# A nanobody against HigB, replacement by replacement

Our target is HigB, a bacterial toxin that cuts messenger RNA. The site is a patch where a short helix runs into a loop, with strands alongside, offering small hydrophobic side chains, exposed backbone and some positive charge.

Here is the target: MHIISQKKLRDFWTIQPKAELDLRKWYAFVRRCHWRNSADIKAVFATASFFRGNRVVFNIGGNNFRLVVKMVYQSFRVYVRFVGTHAEYDRIDAETI

And here is the starting nanobody: EVQLVESGGGLVQPGGSLRLSCAASGYTFSGLWLGWYRQAPGKGREFVAAISRGGITFYADSVKGRFTISRDNSKNTVYLQMNSLRAEDTAVYYCAAADRRELFYAYWGQGTQVTVSS

Predicted structure:
Amino acid sequence: MHIISQKKLRDFWTIQPKAELDLRKWYAFVRRCHWRNSADIKAVFATASFFRGNRVVFNIGGNNFRLVVKMVYQSFRVYVRFVGTHAEYDRIDAETI
Amino acid sequence: EVQLVESGGGLVQPGGSLRLSCAASGYTFSGLWLGWYRQAPGKGREFVAAISRGGITFYADSVKGRFTISRDNSKNTVYLQMNSLRAEDTAVYYCAAADRRELFYAYWGQGTQVTVSS
Repeated sequence: MHIISQKKLRDFWTIQPKAELDLRKWYAFVRRCHWRNSADIKAVFATASFFRGNRVVFNIGGNNFRLVVKMVYQSFRVYVRFVGTHAEYDRIDAETI
Repeated sequence: EVQLVESGGGLVQPGGSLRLSCAASGYTFSGLWLGWYRQAPGKGREFVAAISRGGITFYADSVKGRFTISRDNSKNTVYLQMNSLRAEDTAVYYCAAADRRELFYAYWGQGTQVTVSS
């Protein structure tokens, strides 16, 4: 997948160093994937959640952080929409952010 | 530590059915994400089906419409109902689990053999 953008991930883990390892693992893994649908994602990411608008939410650093992406499967692109703490995630709408 | 034990494998003719079971212990079962994987001889392990804590299901394209994953939290058990079996479904079937701490499936059963042969 082509991930847009790693900078949003780096900016977050600069402030929240506890997220760095899992976000680096996520990025390194996903950039080598060719996901066609949500089942391809679920096959690897056991705790991933799926919402309207091709939105996927990943649990990062155990239950401490959330990563929200928008999937564009036809062009193999992943748009980073949000990365934050669990508390920050509770204040956003995963479907529209 | 989550422990998983699969059962229900066997020999079946093409077009037949089998129901696999996976009993889980060592964690609150309702808090687990659960899945089934399979590995044919000389091949890598492949995804078959998954079920979330809330009961939302996912299937590989190769089994969609033929296999059904379900869970019974009162029995601490996840099931795979396999219908319209084909020779290509021959594999060792593995139960897998993750808790909320896991990014990936971290806990695996020993596997159960399914053989589809005339």

Numbering runs sequentially along each chain, with no antibody scheme. Every structure and outcome here is a computed prediction, and none has been checked at the bench.

At the outset, the binder's CDR3 lies along HigB's Val44 to Thr47. Its framework residues Tyr37 and Phe47 meet the target's Ala43, and its Asp61 pairs with the target's Arg36. Each mutant is made from, and compared with, the best design so far, which we call the reference.

## Arg100 to Leu

We begin in CDR3, where Arg100 only grazes HigB's Asn59, Gly62 and Asn63. With Leu there, predicted affinity comes out far behind the reference.

The mutant has no reliable docked position, so we cannot read its contacts. Perhaps a greasy side chain is ill suited to this polar edge. We keep Arg.

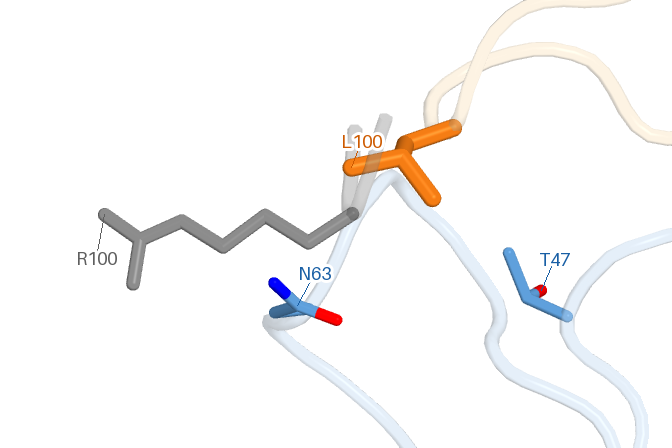
Arg100 to Leu near HigB's Thr47 and Asn63, with the old side chain gray, the new one orange and target residues blue. The close-ups each come from a single predicted structure, whose polar contacts are dashed; the description keeps to bonds found in a majority of the models.

## Ala98 to Met and Asp99 to Gly

These CDR3 neighbors lightly touch the target's Ala46 and Thr47, respectively. The computed effect of replacing both is strongly unfavorable for binding.

Again, the placement is uncertain. Met adds bulk and Gly adds flexibility, and either might disturb the loop. Neither is kept.

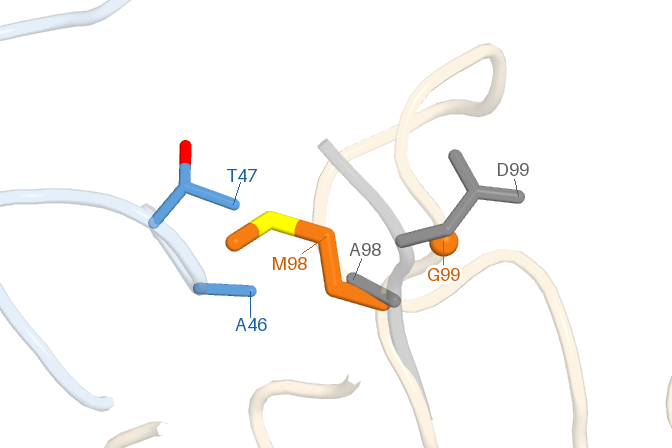
Ala98 to Met and Asp99 to Gly, laid onto the reference's pose, with HigB's Ala46 and Thr47.

## Ser52 to Asp

Over in CDR2, Ser52 just reaches the target's Lys42. With Asp in place, the binder is predicted to hold HigB more tightly.

Asp52 forms a salt bridge with that lysine. The likely benefit comes from putting a negative charge beside a positive one that Ser hardly used. This mutant becomes the reference.

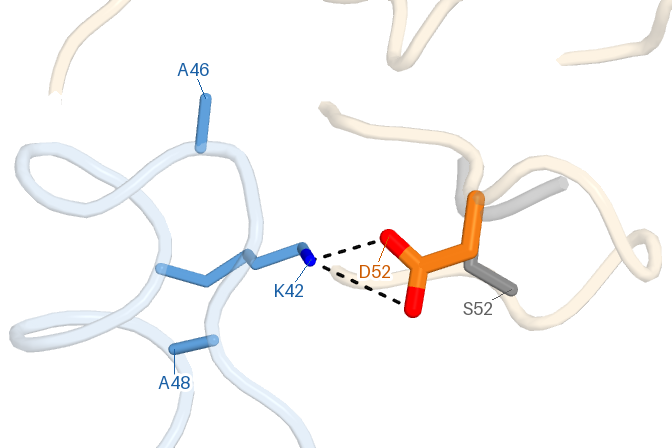
Ser52 to Asp, with HigB's Lys42, Ala46 and Ala48.

## Tyr105 to Asn

Back in CDR3, Tyr105 rests against the target's Ala46. All told, the Asn mutant is expected to bind much more weakly.

No dependable pose emerges. Asn is polar but short, and probably cannot supply the broad packing face of a ring. Tyr stays.

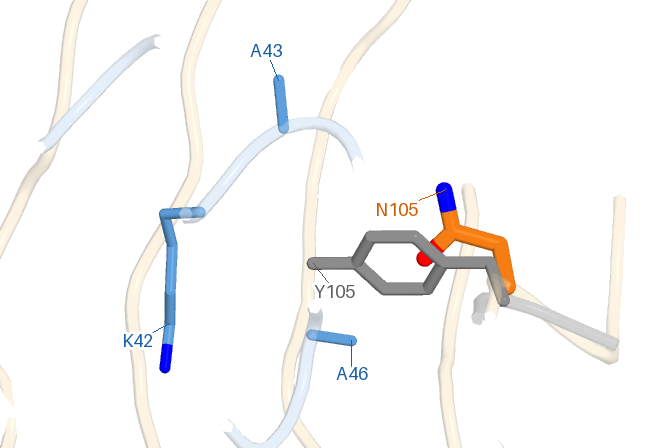
Tyr105 to Asn, with HigB's Lys42, Ala43 and Ala46.

## Tyr59 to Arg and Tyr105 to Val

Tyr59, in CDR2, brushes HigB's Ala39, while Tyr105 covers its Ala46. Modelled binding after these two replacements is sharply reduced.

The complex is too uncertain to interpret. Removing the ring at 105 is a plausible cause, but Arg59 could contribute. We discard both.

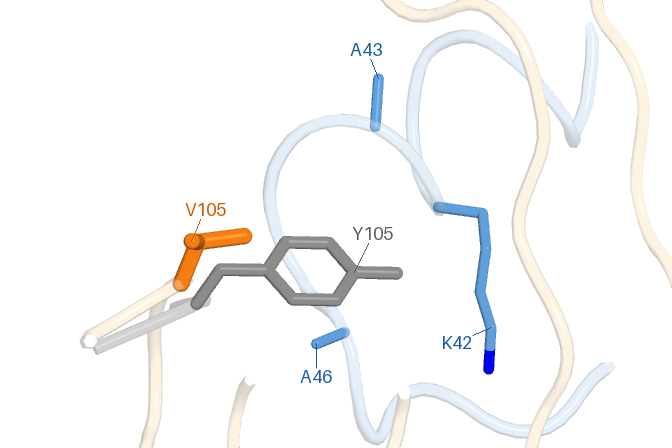
Tyr105 to Val, with HigB's Lys42, Ala43 and Ala46.

## Tyr105 to Leu

Now Tyr105, still lying on the target's Ala46, changes alone to a sizeable aliphatic residue. Predicted affinity falls well behind the reference.

This mutant also lacks a trustworthy pose. Taken with Asn and Val, it suggests that neither polarity nor hydrophobicity is enough, and that size and flatness matter. The reference stands.

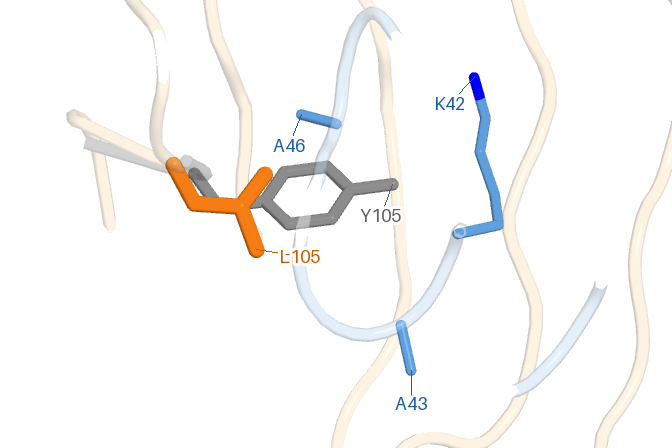
Tyr105 to Leu, laid onto the reference's pose, with HigB's Lys42, Ala43 and Ala46.

## Arg100 to Gly and Leu103 to Ile

Arg100 skims HigB's Asn59 and Gly62. Leu103, also in CDR3, packs against the target's Phe45 and makes a backbone-to-backbone hydrogen bond with its Ala46. The pair's computed effect on binding is unfavorable.

Ile103 preserves both interactions, and Gly100 faintly touches the target's Thr47 and Gly62. However, the binder's Glu102 loses its backbone hydrogen bond to Thr47. Either replacement might have shifted the loop, and we keep neither.

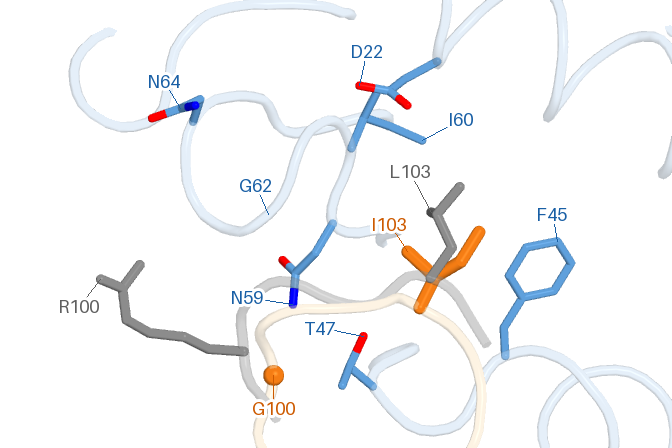
Arg100 to Gly and Leu103 to Ile, with target residues including Phe45, Thr47, Asn59 and Gly62.

## Trp33 to Thr

In CDR1, Trp33 lies across the target's Ala46 and Thr47. Once Thr takes its place, the binder is predicted to grip more tightly.

Thr33 still packs on Ala46 and also hydrogen-bonds to its backbone. Elsewhere, the binder's Arg100 gains a backbone hydrogen bond to HigB's Asn59, and Tyr105 bonds to the backbone of HigB's Lys42. The smaller side chain may let CDR3 settle closer. This is our new reference.

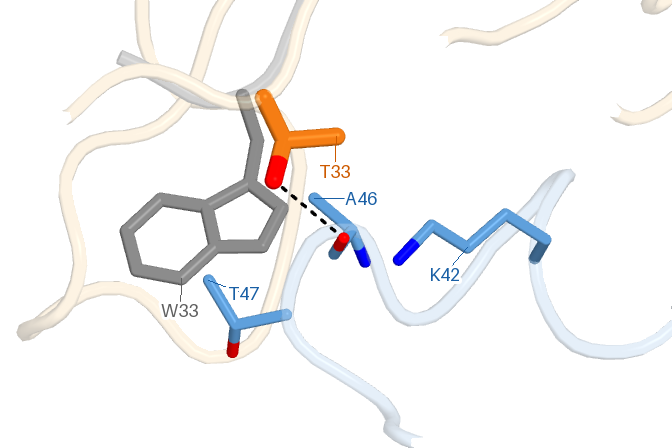
Trp33 to Thr, with HigB's Lys42, Ala46 and Thr47.

## Leu103 to Phe and Phe104 to Ser

Leu103 holds the target's Phe45 and the backbone of Ala46, and Phe104 covers its Val44 and Phe45. Overall, the double mutant is expected to bind far more weakly.

Phe103 retains those contacts and adds HigB's Ile60, but Ser104 only grazes Val44 and Ala46. The binder's Arg100 also loses its bond to the target's Asn59. Lost hydrophobic cover at 104 seems the likeliest cause, though it is not isolated. Both replacements are dropped.

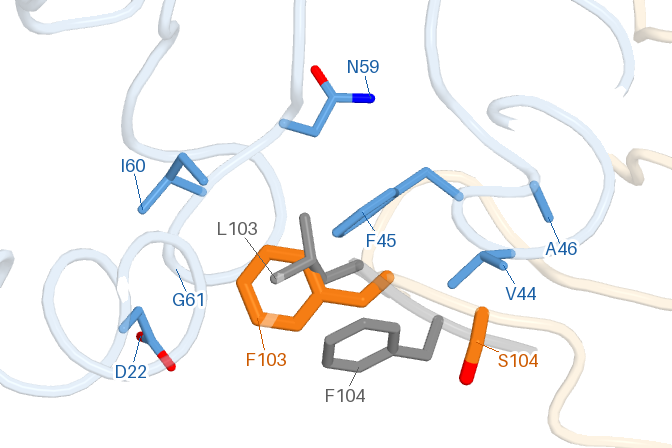
Leu103 to Phe and Phe104 to Ser, with target residues including Val44, Phe45, Ala46 and Ile60.

## Asp99 to Arg

Here we reverse the charge of Asp99, which makes slight contact with the target's Thr47. Predicted binding afterward is essentially unchanged.

Arg99 touches Thr47 just as lightly, so charge seems to matter little here. The bond from the binder's Arg100 to HigB's Asn59 disappears without apparent cost. We stay with Asp.

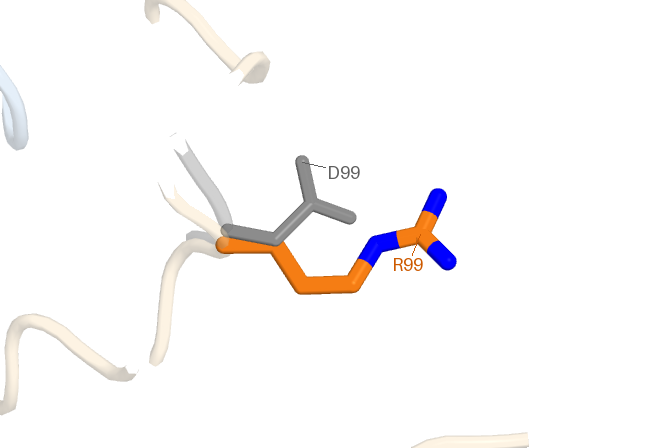
Asp99 to Arg, with no target residue close enough to be drawn.

## Tyr59 to Glu and Leu103 to Gly

Tyr59 sits at the fringe of HigB's Ala39, while Leu103 engages its Phe45 and Ala46. This mutant's modelled affinity comes out behind the reference.

Glu59 remains peripheral. Gly103 keeps the backbone bond to Ala46 but has no side chain for Phe45, which may explain the decline. The binder's Tyr105 picks up the target's Ala43, while Arg100 and Arg101 let go of the target's Asn59 and Gly62. Neither replacement goes forward.

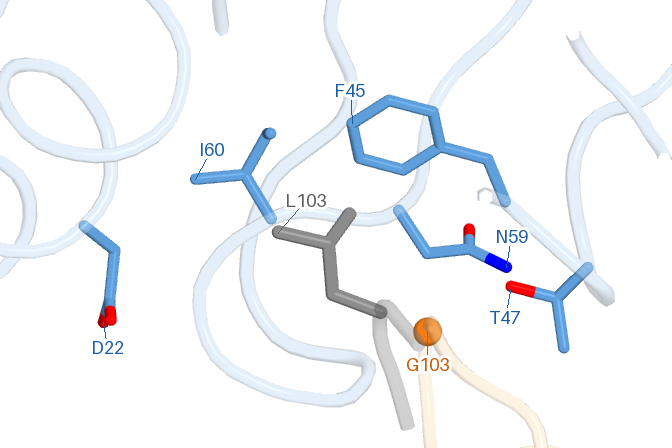
Leu103 to Gly, with target residues including Phe45, Thr47 and Ile60.

## Phe58 to Pro and Tyr59 to His

The binder's Phe58, in CDR2, spreads over HigB's Ser38, Ala39, Lys42 and Phe50, and Tyr59 brushes Ala39. The predicted effect of the pair is very unfavorable.

Pro58 reaches only Ala39 and Lys42, while His59 touches as lightly as Tyr did. Lost aromatic packing, or backbone strain from proline, could account for this, though His59 cannot be cleared. The reference holds.

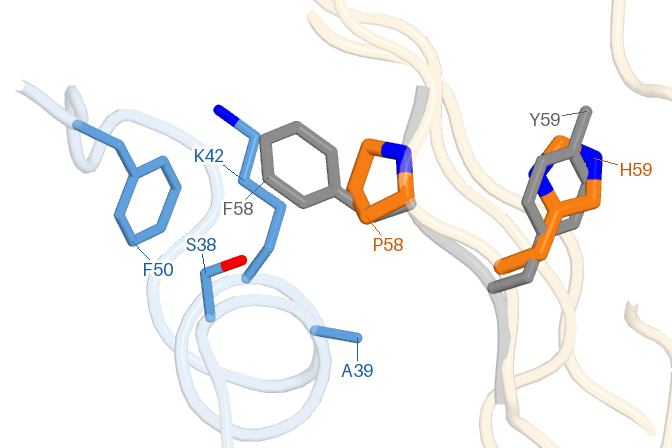
Phe58 to Pro and Tyr59 to His, with HigB's Ser38, Ala39, Lys42 and Phe50.

## Thr33 to Met

Thr33 packs on the target's Ala46 and hydrogen-bonds to its backbone. With Met there, the binder is expected to hold on much more loosely.

Met33 contacts Ala46 and Thr47, as Trp did, but has no hydroxyl for the bond. The binder's Tyr105 also loses its link to HigB's Lys42 backbone. Both larger residues fare worse than Thr, suggesting that this spot prefers something compact and polar. Thr stays.

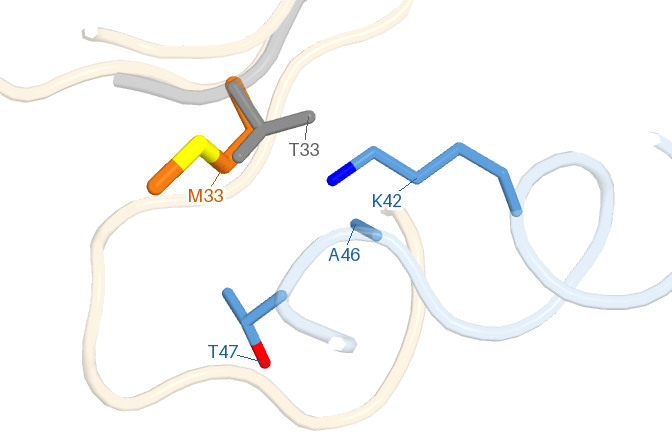
Thr33 to Met, with HigB's Lys42, Ala46 and Thr47.

## Tyr105 to Gly

In the current reference, Tyr105 bonds to the target's Lys42 backbone and packs on its Val44 and Ala46. All told, the Gly mutant is predicted to bind far more weakly.

Gly105 makes no lasting contact, and the binder's Arg100, Arg101 and Glu102 lose their respective holds on HigB's Asn59, Gly62 and Thr47. Instead, Arg100 leans on Thr47, and Leu103 meets the target's Asp22 and Lys25. The ring apparently helps position the whole loop, and we retain it.

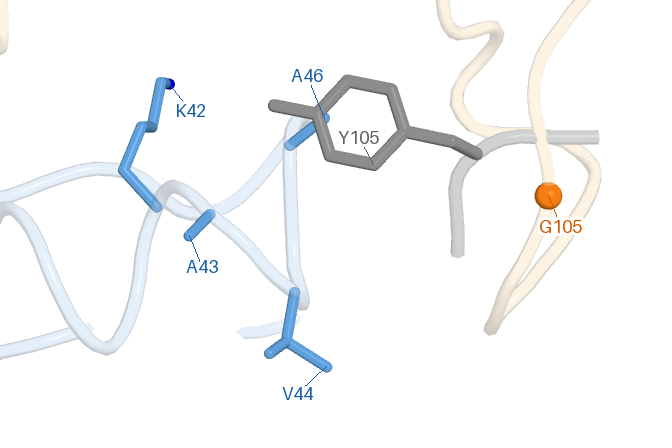
Tyr105 to Gly, with HigB's Lys42, Ala43, Val44 and Ala46.

## Phe104 to Met and Tyr105 to Trp

Phe104 lies on HigB's Val44 and Phe45, and Tyr105 engages its Lys42 backbone, Val44 and Ala46. Computed binding after both replacements is improved.

Met104 keeps the old contacts and extends to the target's Phe29. Trp105 preserves the packing and bonds to the backbones of both Lys42 and Ala43. The binder's Leu103 gains HigB's Phe58, although Thr33 loses its hydrogen bond and Arg101 leaves HigB's Gly62.

A flexible hydrophobic chain beside a larger ring plausibly fits this surface better, but we cannot divide the credit. Both enter the reference.

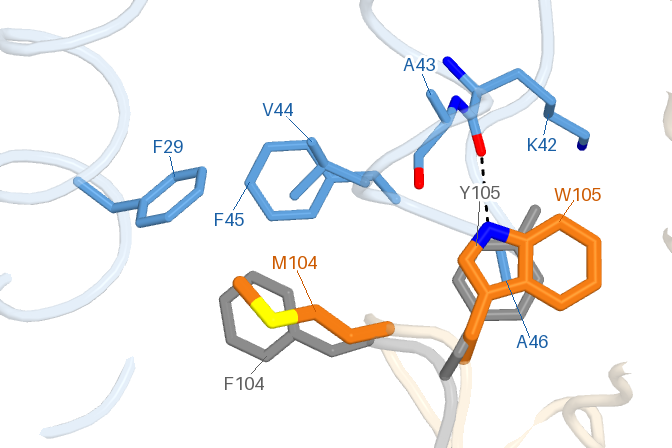
Phe104 to Met and Tyr105 to Trp, with target residues including Phe29, Lys42, Ala43, Val44 and Phe45.

## Arg100 to Gln

Arg100 now has only glancing contact with the target's Thr47, Asn59 and Asn63. With Gln, predicted affinity comes out about even with the reference.

Gln100 makes a backbone hydrogen bond to Asn59, with no evident gain. Given the Leu result, polarity may matter more here than charge. We keep Arg.

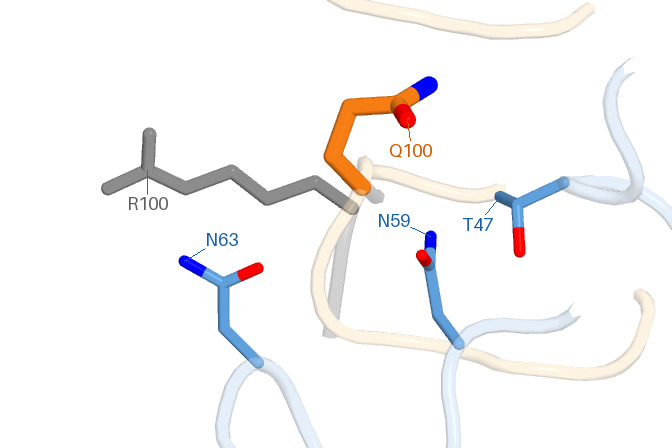
Arg100 to Gln, with HigB's Thr47, Asn59 and Asn63.

## What HigB asks of a binder

The best design carries Trp33 to Thr, Ser52 to Asp, Phe104 to Met and Tyr105 to Trp. Its predicted binding is far better than at the start, with moderate confidence in the modelled interface.

Here is its sequence: EVQLVESGGGLVQPGGSLRLSCAASGYTFSGLTLGWYRQAPGKGREFVAAIDRGGITFYADSVKGRFTISRDNSKNTVYLQMNSLRAEDTAVYYCAAADRRELMWAYWGQGTQVTVSS

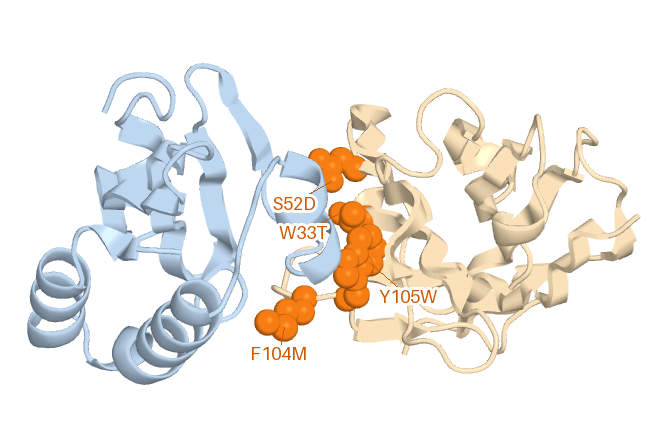
The final complex, with HigB pale blue, the binder pale orange and the side chains that differ from the start as orange spheres.

The predictions favor a binder that covers HigB from Lys42 to Thr47, combining hydrophobic packing with hydrogen bonds to the backbone. CDR3 carries much of this. Binder position 105 wants a large aromatic that can donate a hydrogen bond, while 103 and 104 appear to want hydrophobic side chains around the target's Phe45. Glu102 adds a backbone bond to the target's Thr47.

Outside CDR3, the models favor a small polar residue at binder position 33 and an acid at 52, although neither Thr33's hydrogen bond nor Asp52's salt bridge stands out in the final complex. The binder's Phe58 seems worth keeping against the target's Phe50. Framework residues Tyr37, Phe47 and Asp61 retain their contacts with HigB's Ala43 and Arg36, but were never varied.

Binder position 99 tolerates a charge reversal, and 100 accepts polar Gln. The predictions argue against Leu at 100, bulk at 33, stripping the hydrophobic side chains from 103 or 104 and, most consistently, giving up the aromatic ring at 105.